# Mutating a minibinder against a mycobacterial NTF2 family protein

The target is a nuclear transport factor 2 (NTF2) family protein from Mycobacterium.

Target sequence: MIRPSFGDALRELLFCTHRTVDDVMDAFFDQAYQHRDNGKSYTRDEFAVLAATARSDIAHGDVYTLEEFRFWNRYAARLVVEVTKTGGSAHHVEVHVIGQYSIDGRFLRLSQARMSVPSVEFVVGDKLRAQPVA

Starting minibinder: NKKSKLDKAIALAQRLAERRQNGEDDEEEIEKIRKEIEELYKEVGLDPGDFGFFFDIDKMKFFN

Co-folded model of the target and the binder:
Amino acid sequence: MIRPSFGDALRELLFCTHRTVDDVMDAFFDQAYQHRDNGKSYTRDEFAVLAATARSDIAHGDVYTLEEFRFWNRYAARLVVEVTKTGGSAHHVEVHVIGQYSIDGRFLRLSQARMSVPSVEFVVGDKLRAQPVA
Amino acid sequence: NKKSKLDKAIALAQRLAERRQNGEDDEEEIEKIRKEIEELYKEVGLDPGDFGFFFDIDKMKFFN
Repeated sequence: MIRPSFGDALRELLFCTHRTVDDVMDAFFDQAYQHRDNGKSYTRDEFAVLAATARSDIAHGDVYTLEEFRFWNRYAARLVVEVTKTGGSAHHVEVHVIGQYSIDGRFLRLSQARMSVPSVEFVVGDKLRAQPVA
Repeated sequence: NKKSKLDKAIALAQRLAERRQNGEDDEEEIEKIRKEIEELYKEVGLDPGDFGFFFDIDKMKFFN
């Protein structure tokens, strides 16, 4: 993949049951990928384990990209992950991410922050419901 | 050795996801697999509490 969106990468990692986690990792993430989440760092293989584990609890869901910016090899995005777990509970998590691509256009490094969205969070676009910001 | 354990954890998580998708509901077996994955987390230095990494917020147990 050349300069993919992180929203597409997450959607494939979490919700695409026809691709293995390893195949998705190879498509979107450099072999030296480093992931940082709320100050904790994970290697590429650790991140893959987290994704595989998350799949085991997911009934369905989607990823919505609210904002996305690219400049040279730099990347930034704001996303919402909507997931229904196998136990029936529903979650909305807003994700802010910044980082960079490798030379071959895959993600080399991302640092993310996550927050729970309290009620309903809508986004601009054809694929998402829009609602006025309070 | 660390990579081998991480690969094993991915394989177990994949098996667990497949059982869930096929409607398999042997909760004792599912819990055994989850615990095995959690032990592998500990062995490689991952926090077992990160099991819900992508959609749970650690320490966010309160409602508005």

All structures and binding effects here are computed estimates that only experiments could confirm.

## Helix 3 and its surroundings

The first mutant carries I30L and D56G, and is predicted to far underperform its parent, the best design so far. In the parent, binder D56 forms a salt bridge with target K85 and a backbone hydrogen bond to target R114, while binder I30 has no stable contact. The mutant cannot be placed reliably, so either mutation could be responsible.

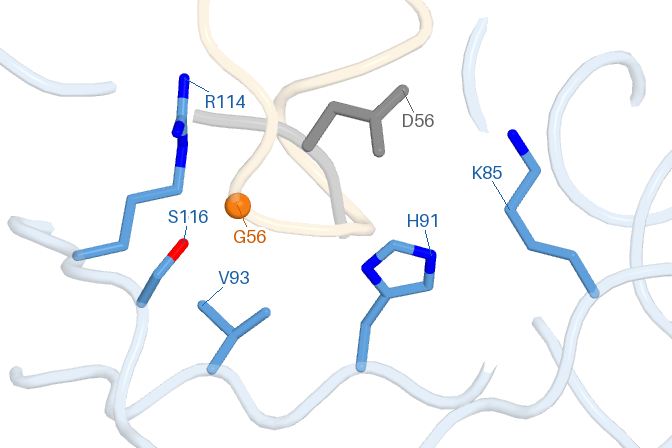
D56G near target K85 and R114, with the old side chain gray, the new one orange and target residues blue. Dashes in these pictures mark polar contacts in a single prediction; the text goes by what most predictions agree on, which may be fewer bonds.

If the binder undergoes A17H and D50Q, the complex is expected to form less readily. In helix 1, histidine keeps alanine's contacts with target R55 and S56. In helix 3, glutamine still hydrogen-bonds to target Y42 but, being neutral, loses the salt bridge to target K40, a plausible source of the decline.

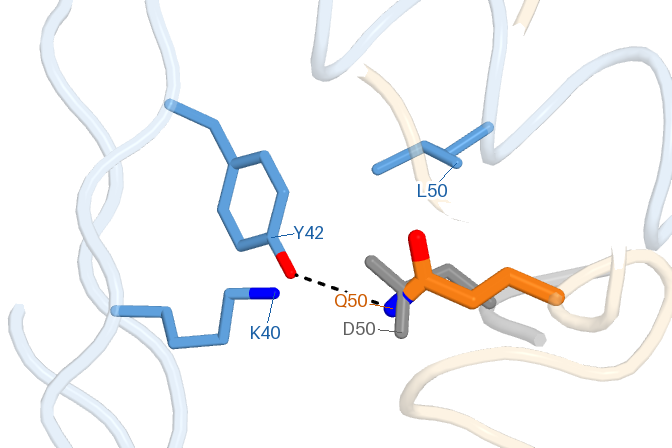
D50Q beside target K40, Y42 and L50.

With L46F and F55W, the modelled association deteriorates sharply. The parent's loop residue L46 lies against target Y42 and E46, and its F55 nestles among target A54, I58, V83 and K85. Larger side chains may crowd these sites, but there is no dependable structure to check.

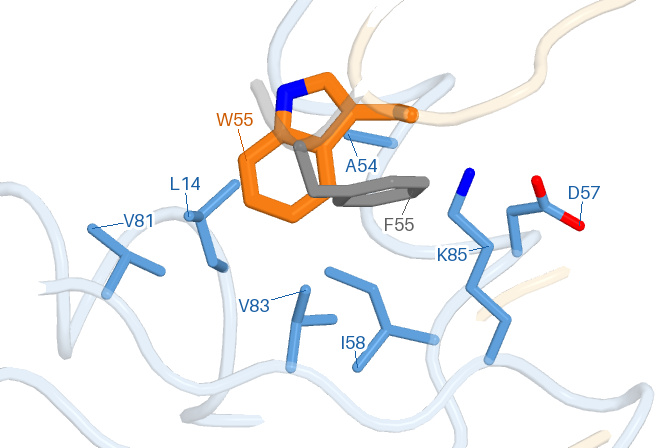
F55W among target A54, I58, V83 and K85.

If A17Y and D47E are applied, predicted binding goes down steeply. Binder A17 sits against target R55 and S56, where tyrosine may be too bulky, whereas binder D47 only grazes target K40. The mutant's position is too uncertain to confirm a clash.

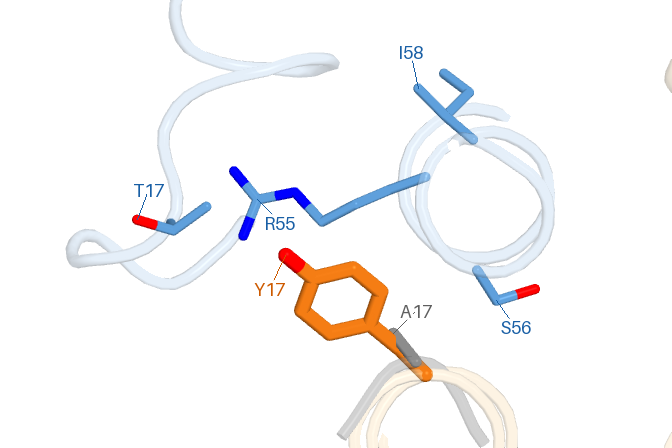
A17Y near target R55 and S56.

Let's talk about F53M, D56G and K61S. Together they hurt predicted binding. Methionine keeps target D37, Y42 and R114 as partners, while trading target L50 for H35 and F47. Glycine gives up the salt bridge to target K85 and the backbone bond to target R114, and helix 1 loses some packing; these losses may all contribute. Binder position 61 has no lasting contact either way.

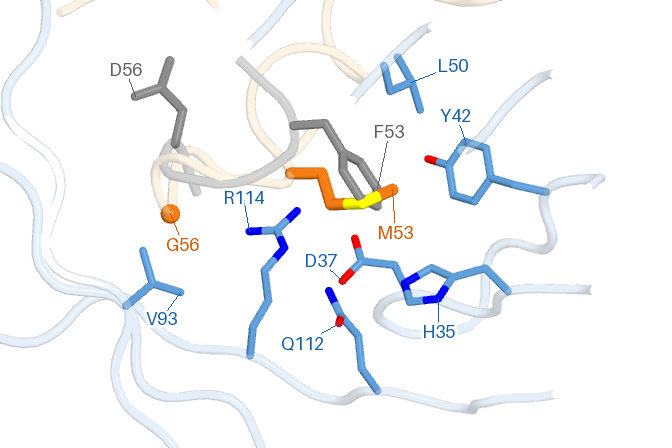
F53M and D56G near target H35, D37, Y42 and R114.

Assessed together, K3D, Q21R, D50L and F51Y are predicted to fall far short of the parent, still the starting design. They remove the charges that pair binder K3 with target D45 and binder D50 with target K40, and alter the side chains touching target T17 (position 21) and T53 (position 51). Lost charge pairing is a reasonable suspect, though no clear binding mode emerges.

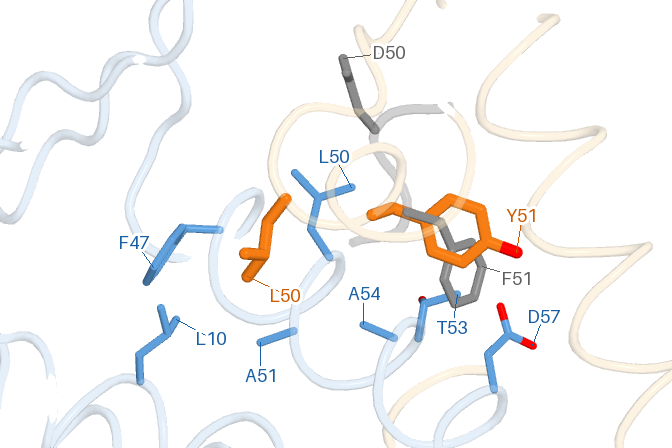
D50L and F51Y near target L50 and T53, with the old binder laid onto the new pose.

If the binder takes just F51Y and F53M, the complex is predicted to form more readily, and this mutant becomes the parent. Where binder F51 touched only target T53, tyrosine also covers target L50 and A54 and hydrogen-bonds to target D57. A ring with a hydroxyl seems suited to this nonpolar patch with an acidic edge. Methionine keeps its predecessor's contacts and adds packing against target R114. Both mutations appeared in poorer mutants, so their company evidently matters.

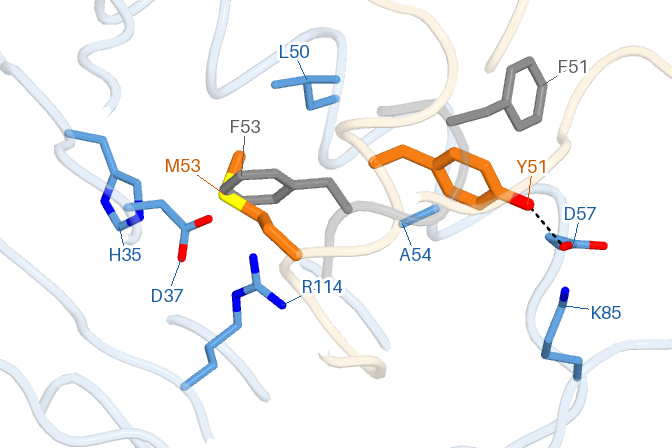
F51Y and F53M among target D37, L50, D57 and R114.

## Helix 1 and the hydrophobic center

With K2H and Q21M, the computed association seems to hold, and the parent stays. Histidine loses lysine's salt bridge to target E46, while methionine rests on target T17 as glutamine did. That salt bridge may be worth little, as is common for exposed ion pairs.

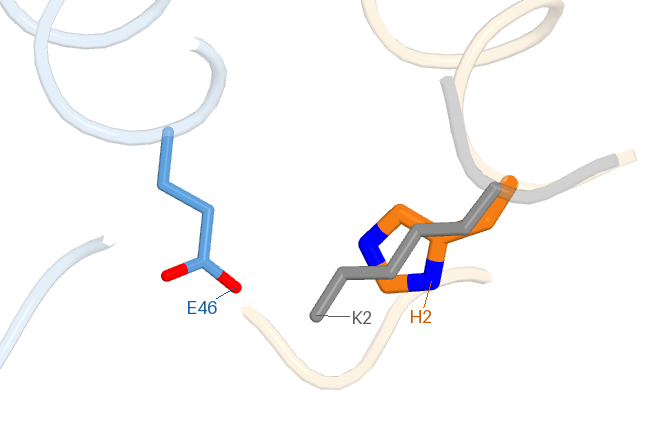
K2H beside target E46.

Apply K2V, D47K and F54M, and predicted binding drops a long way. The parent's F54 fills a hydrophobic pocket of target L10, L14, F47, L50, A51 and A54, which flexible methionine may fill less well. However, K2V also removes the charge paired with target E46, and D47K puts a positive charge near target K40. Without a trustworthy structure, these effects cannot be separated.

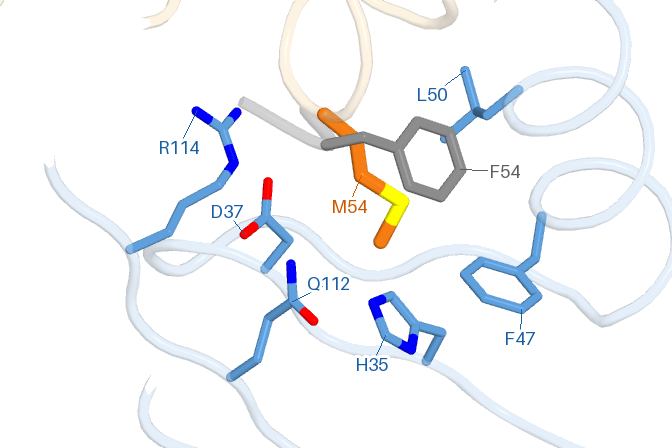
F54M near target F47 and L50, with the old binder laid onto the new pose.

Consider L6Y, Y51K and M53E, which severely hurt predicted binding. Binder L6 had leaned on target D45 and V49, and binder Y51 and M53 had both covered target L50. The model finds no convincing placement. Burying two new charges is probably costly, especially a glutamate beside target D37.

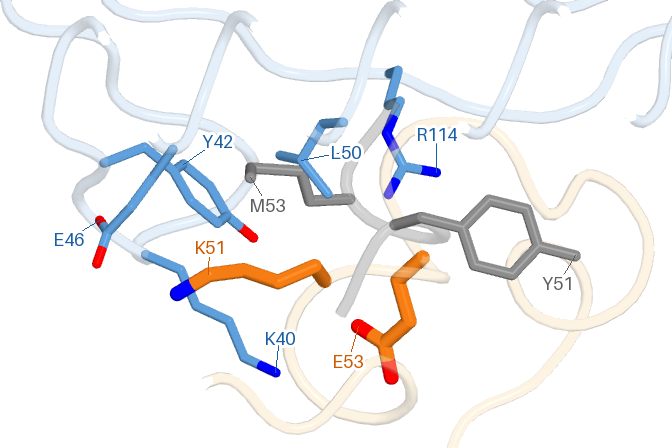
M53E and Y51K near target Y42 and L50, with the old binder laid onto the new pose.

## The polar rim

The mutant with Q14E, A17G, Q21R and K61S is predicted to outperform the parent, and replaces it. Binder Q14 only brushed target T20 and V21. Glutamate packs against target V21, hydrogen-bonds to its backbone and forms a salt bridge with target R55. This is the likeliest source of the gain, although E14A-style or single-mutation evidence would be needed to isolate it. Glycine loosens the contact with target S56, arginine keeps that with target T17, and serine finds no steady partner.

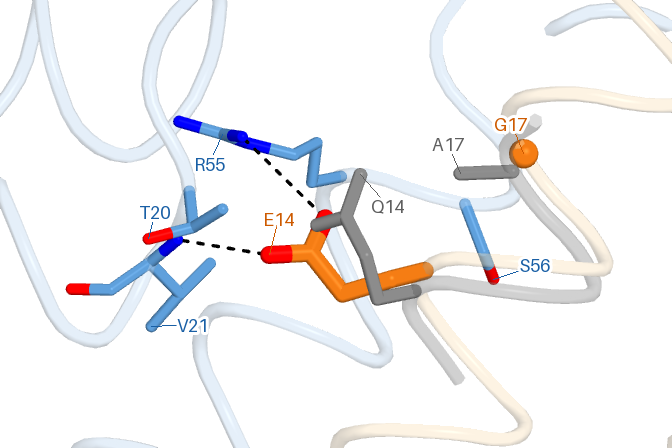
Q14E and A17G near target T20, V21, R55 and S56.

If the binder undergoes R20K, E39D and D56G, the complex is expected to form more readily, and all three carry forward. Lysine keeps arginine's salt bridge to target D57 but exchanges target T86 for the backbone of target S56. Binder D56, by now hydrogen-bonded to target H91 and R114, gives way to a glycine whose backbone bonds to target S116. Binder D58 gains a salt bridge with target R114, while position 39 stays off the interface. After two setbacks involving D56G, this suggests its effect depends on the surrounding sequence.

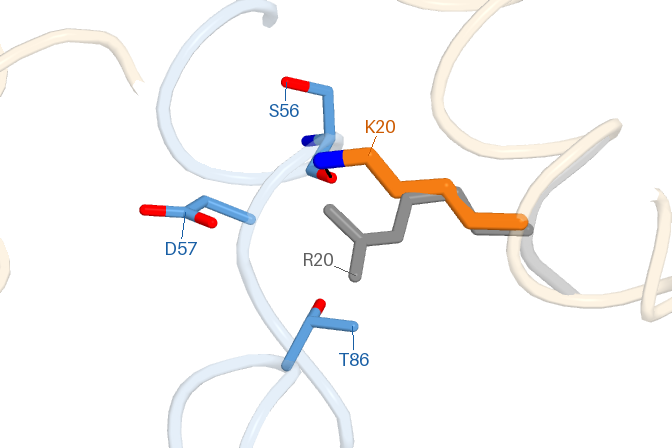
R20K beside target S56, D57 and T86.

With L6F, K20M and K59I, the modelled association deteriorates. Phenylalanine adds a contact with target E46, and isoleucine replaces a like-charge approach to target K40 with packing on target L50, T53 and A54. But methionine loses lysine's links to target S56 and D57, and the whole binder shifts. The added packing apparently fails to compensate.

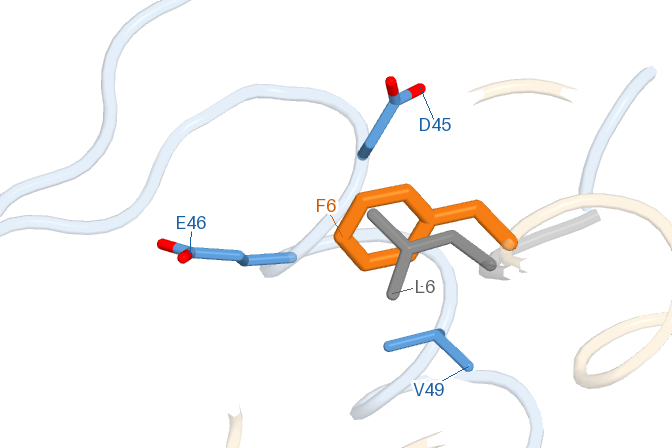
L6F against target D45, E46 and V49.

## Packing along the helices and the C-terminal loop

If I37E, Y51M and F55Y are applied, predicted binding goes down. Glutamate gains a hydrogen bond to target T53. Methionine preserves the packing at position 51 but loses the hydrogen bond to target D57, and tyrosine at 55 loses touch with target D57, I58 and H91. Either loss could outweigh the gain.

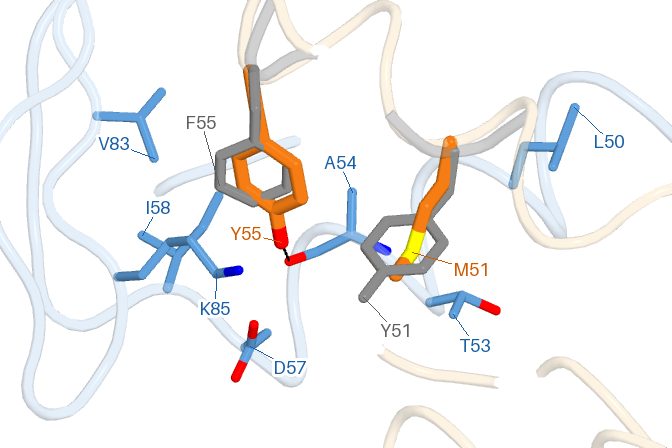
F55Y and Y51M among target L50, A54, D57, I58 and V83.

Now take L6M, N22A and I57F. They leave predicted binding about the same and are not kept. Methionine adds target E46 to leucine's contacts as binder K2 loses it, and phenylalanine firms up light contacts with target H91 and R114. Position 22 has no steady partner. The gains and losses may simply cancel.

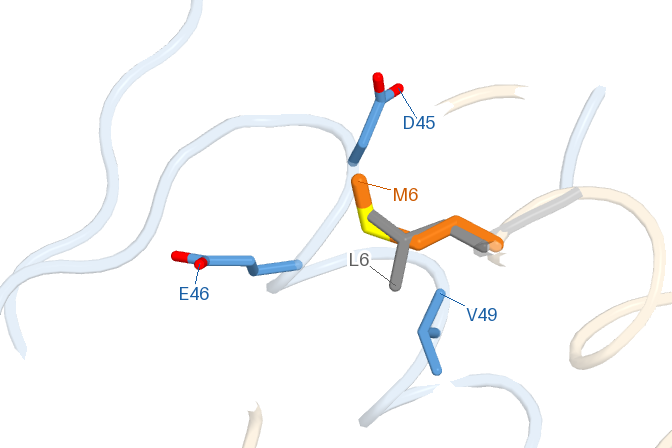
L6M against target D45, E46 and V49.

Assessed together, D7N, F55V, G56P and I57F are predicted to perform far below the parent. The smaller valine no longer reaches target D57, V83 or H91. Proline, rigid and lacking an amide hydrogen, touches target H91 and V93 but loses glycine's bond to target S116. Binder D58 also loses its salt bridge, F57 only skims target K85, and position 7 stays out of contact. Poorer filling and a constrained loop probably both contribute.

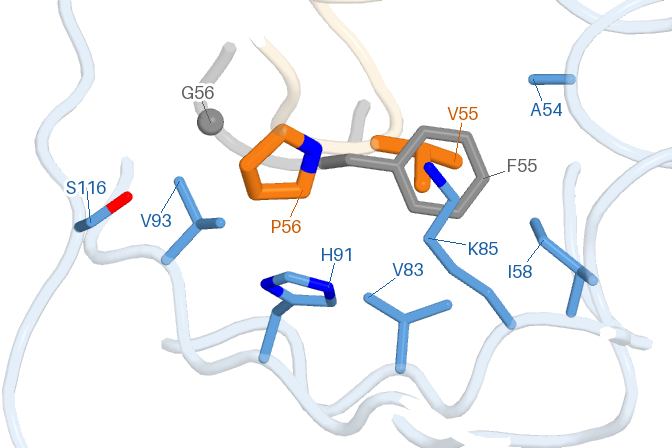
F55V and G56P near target V83, H91, V93 and S116.

If the binder undergoes E14A, R21P, F54T and F62H, the complex is expected to form far less readily. Alanine abandons target V21 and R55, proline leaves target T17, and histidine leaves target T53. Polar threonine turns to target D37 and Q112, and the binder shifts so that its F55 meets target L10 and L14. This suggests a neighbor is filling the vacated pocket, though no single mutation can be blamed.

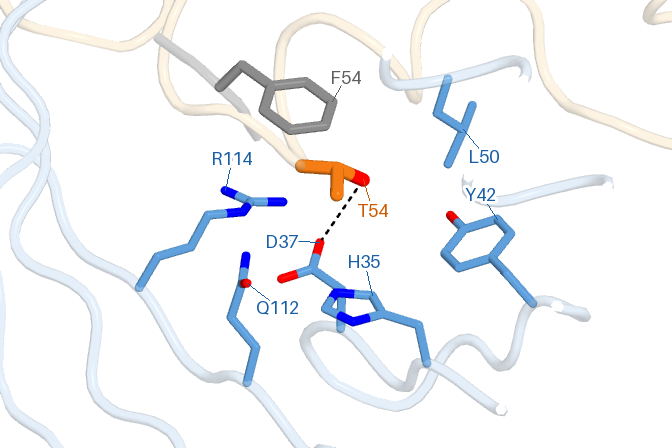
F54T near target D37, L50 and Q112, with the old binder laid onto the new pose.

## The whole interface

The best design carries Q14E, A17G, R20K, Q21R, E39D, F51Y, F53M, D56G and K61S, and is predicted to bind far better than the start.

Its sequence: NKKSKLDKAIALAERLGERKRNGEDDEEEIEKIRKEIEDLYKEVGLDPGDYGMFFGIDKMSFFN

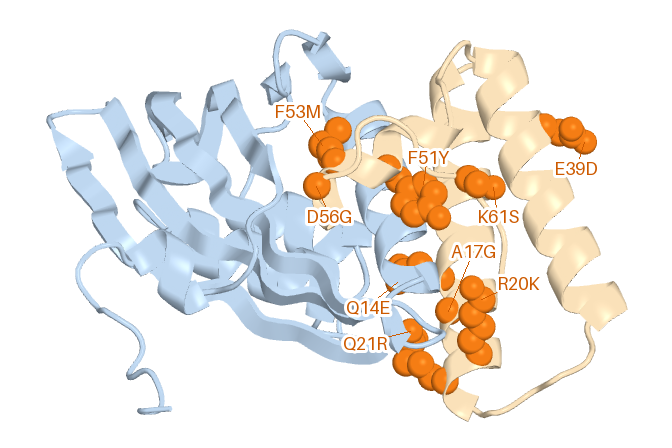
The final complex, with the target pale blue, the binder pale orange and side chains that differ from the start as orange spheres.

The predictions favor a hydrophobic center on binder helix 3: F54 in the pocket around target L10, L14 and F47, F55 against target I58 and V83, M53 beside target Y42, and Y51 reaching target D57. Binder L6, I10, Y41 and L46 extend the packing around target V49 and L50.

At the rim they favor complementary charges, pairing binder K3, E14, K20, D50 and D58 with target D45, R55, D57, K40 and R114, respectively. Binder positions 2 and 21 appear more forgiving.

Because the mutations came in groups, the cautions are inferences. The predictions argue against replacing binder F54 or F55, putting charges at 51 and 53, placing bulky rings at 17 or proline at 56, and removing the charges at 14, 20 and 50.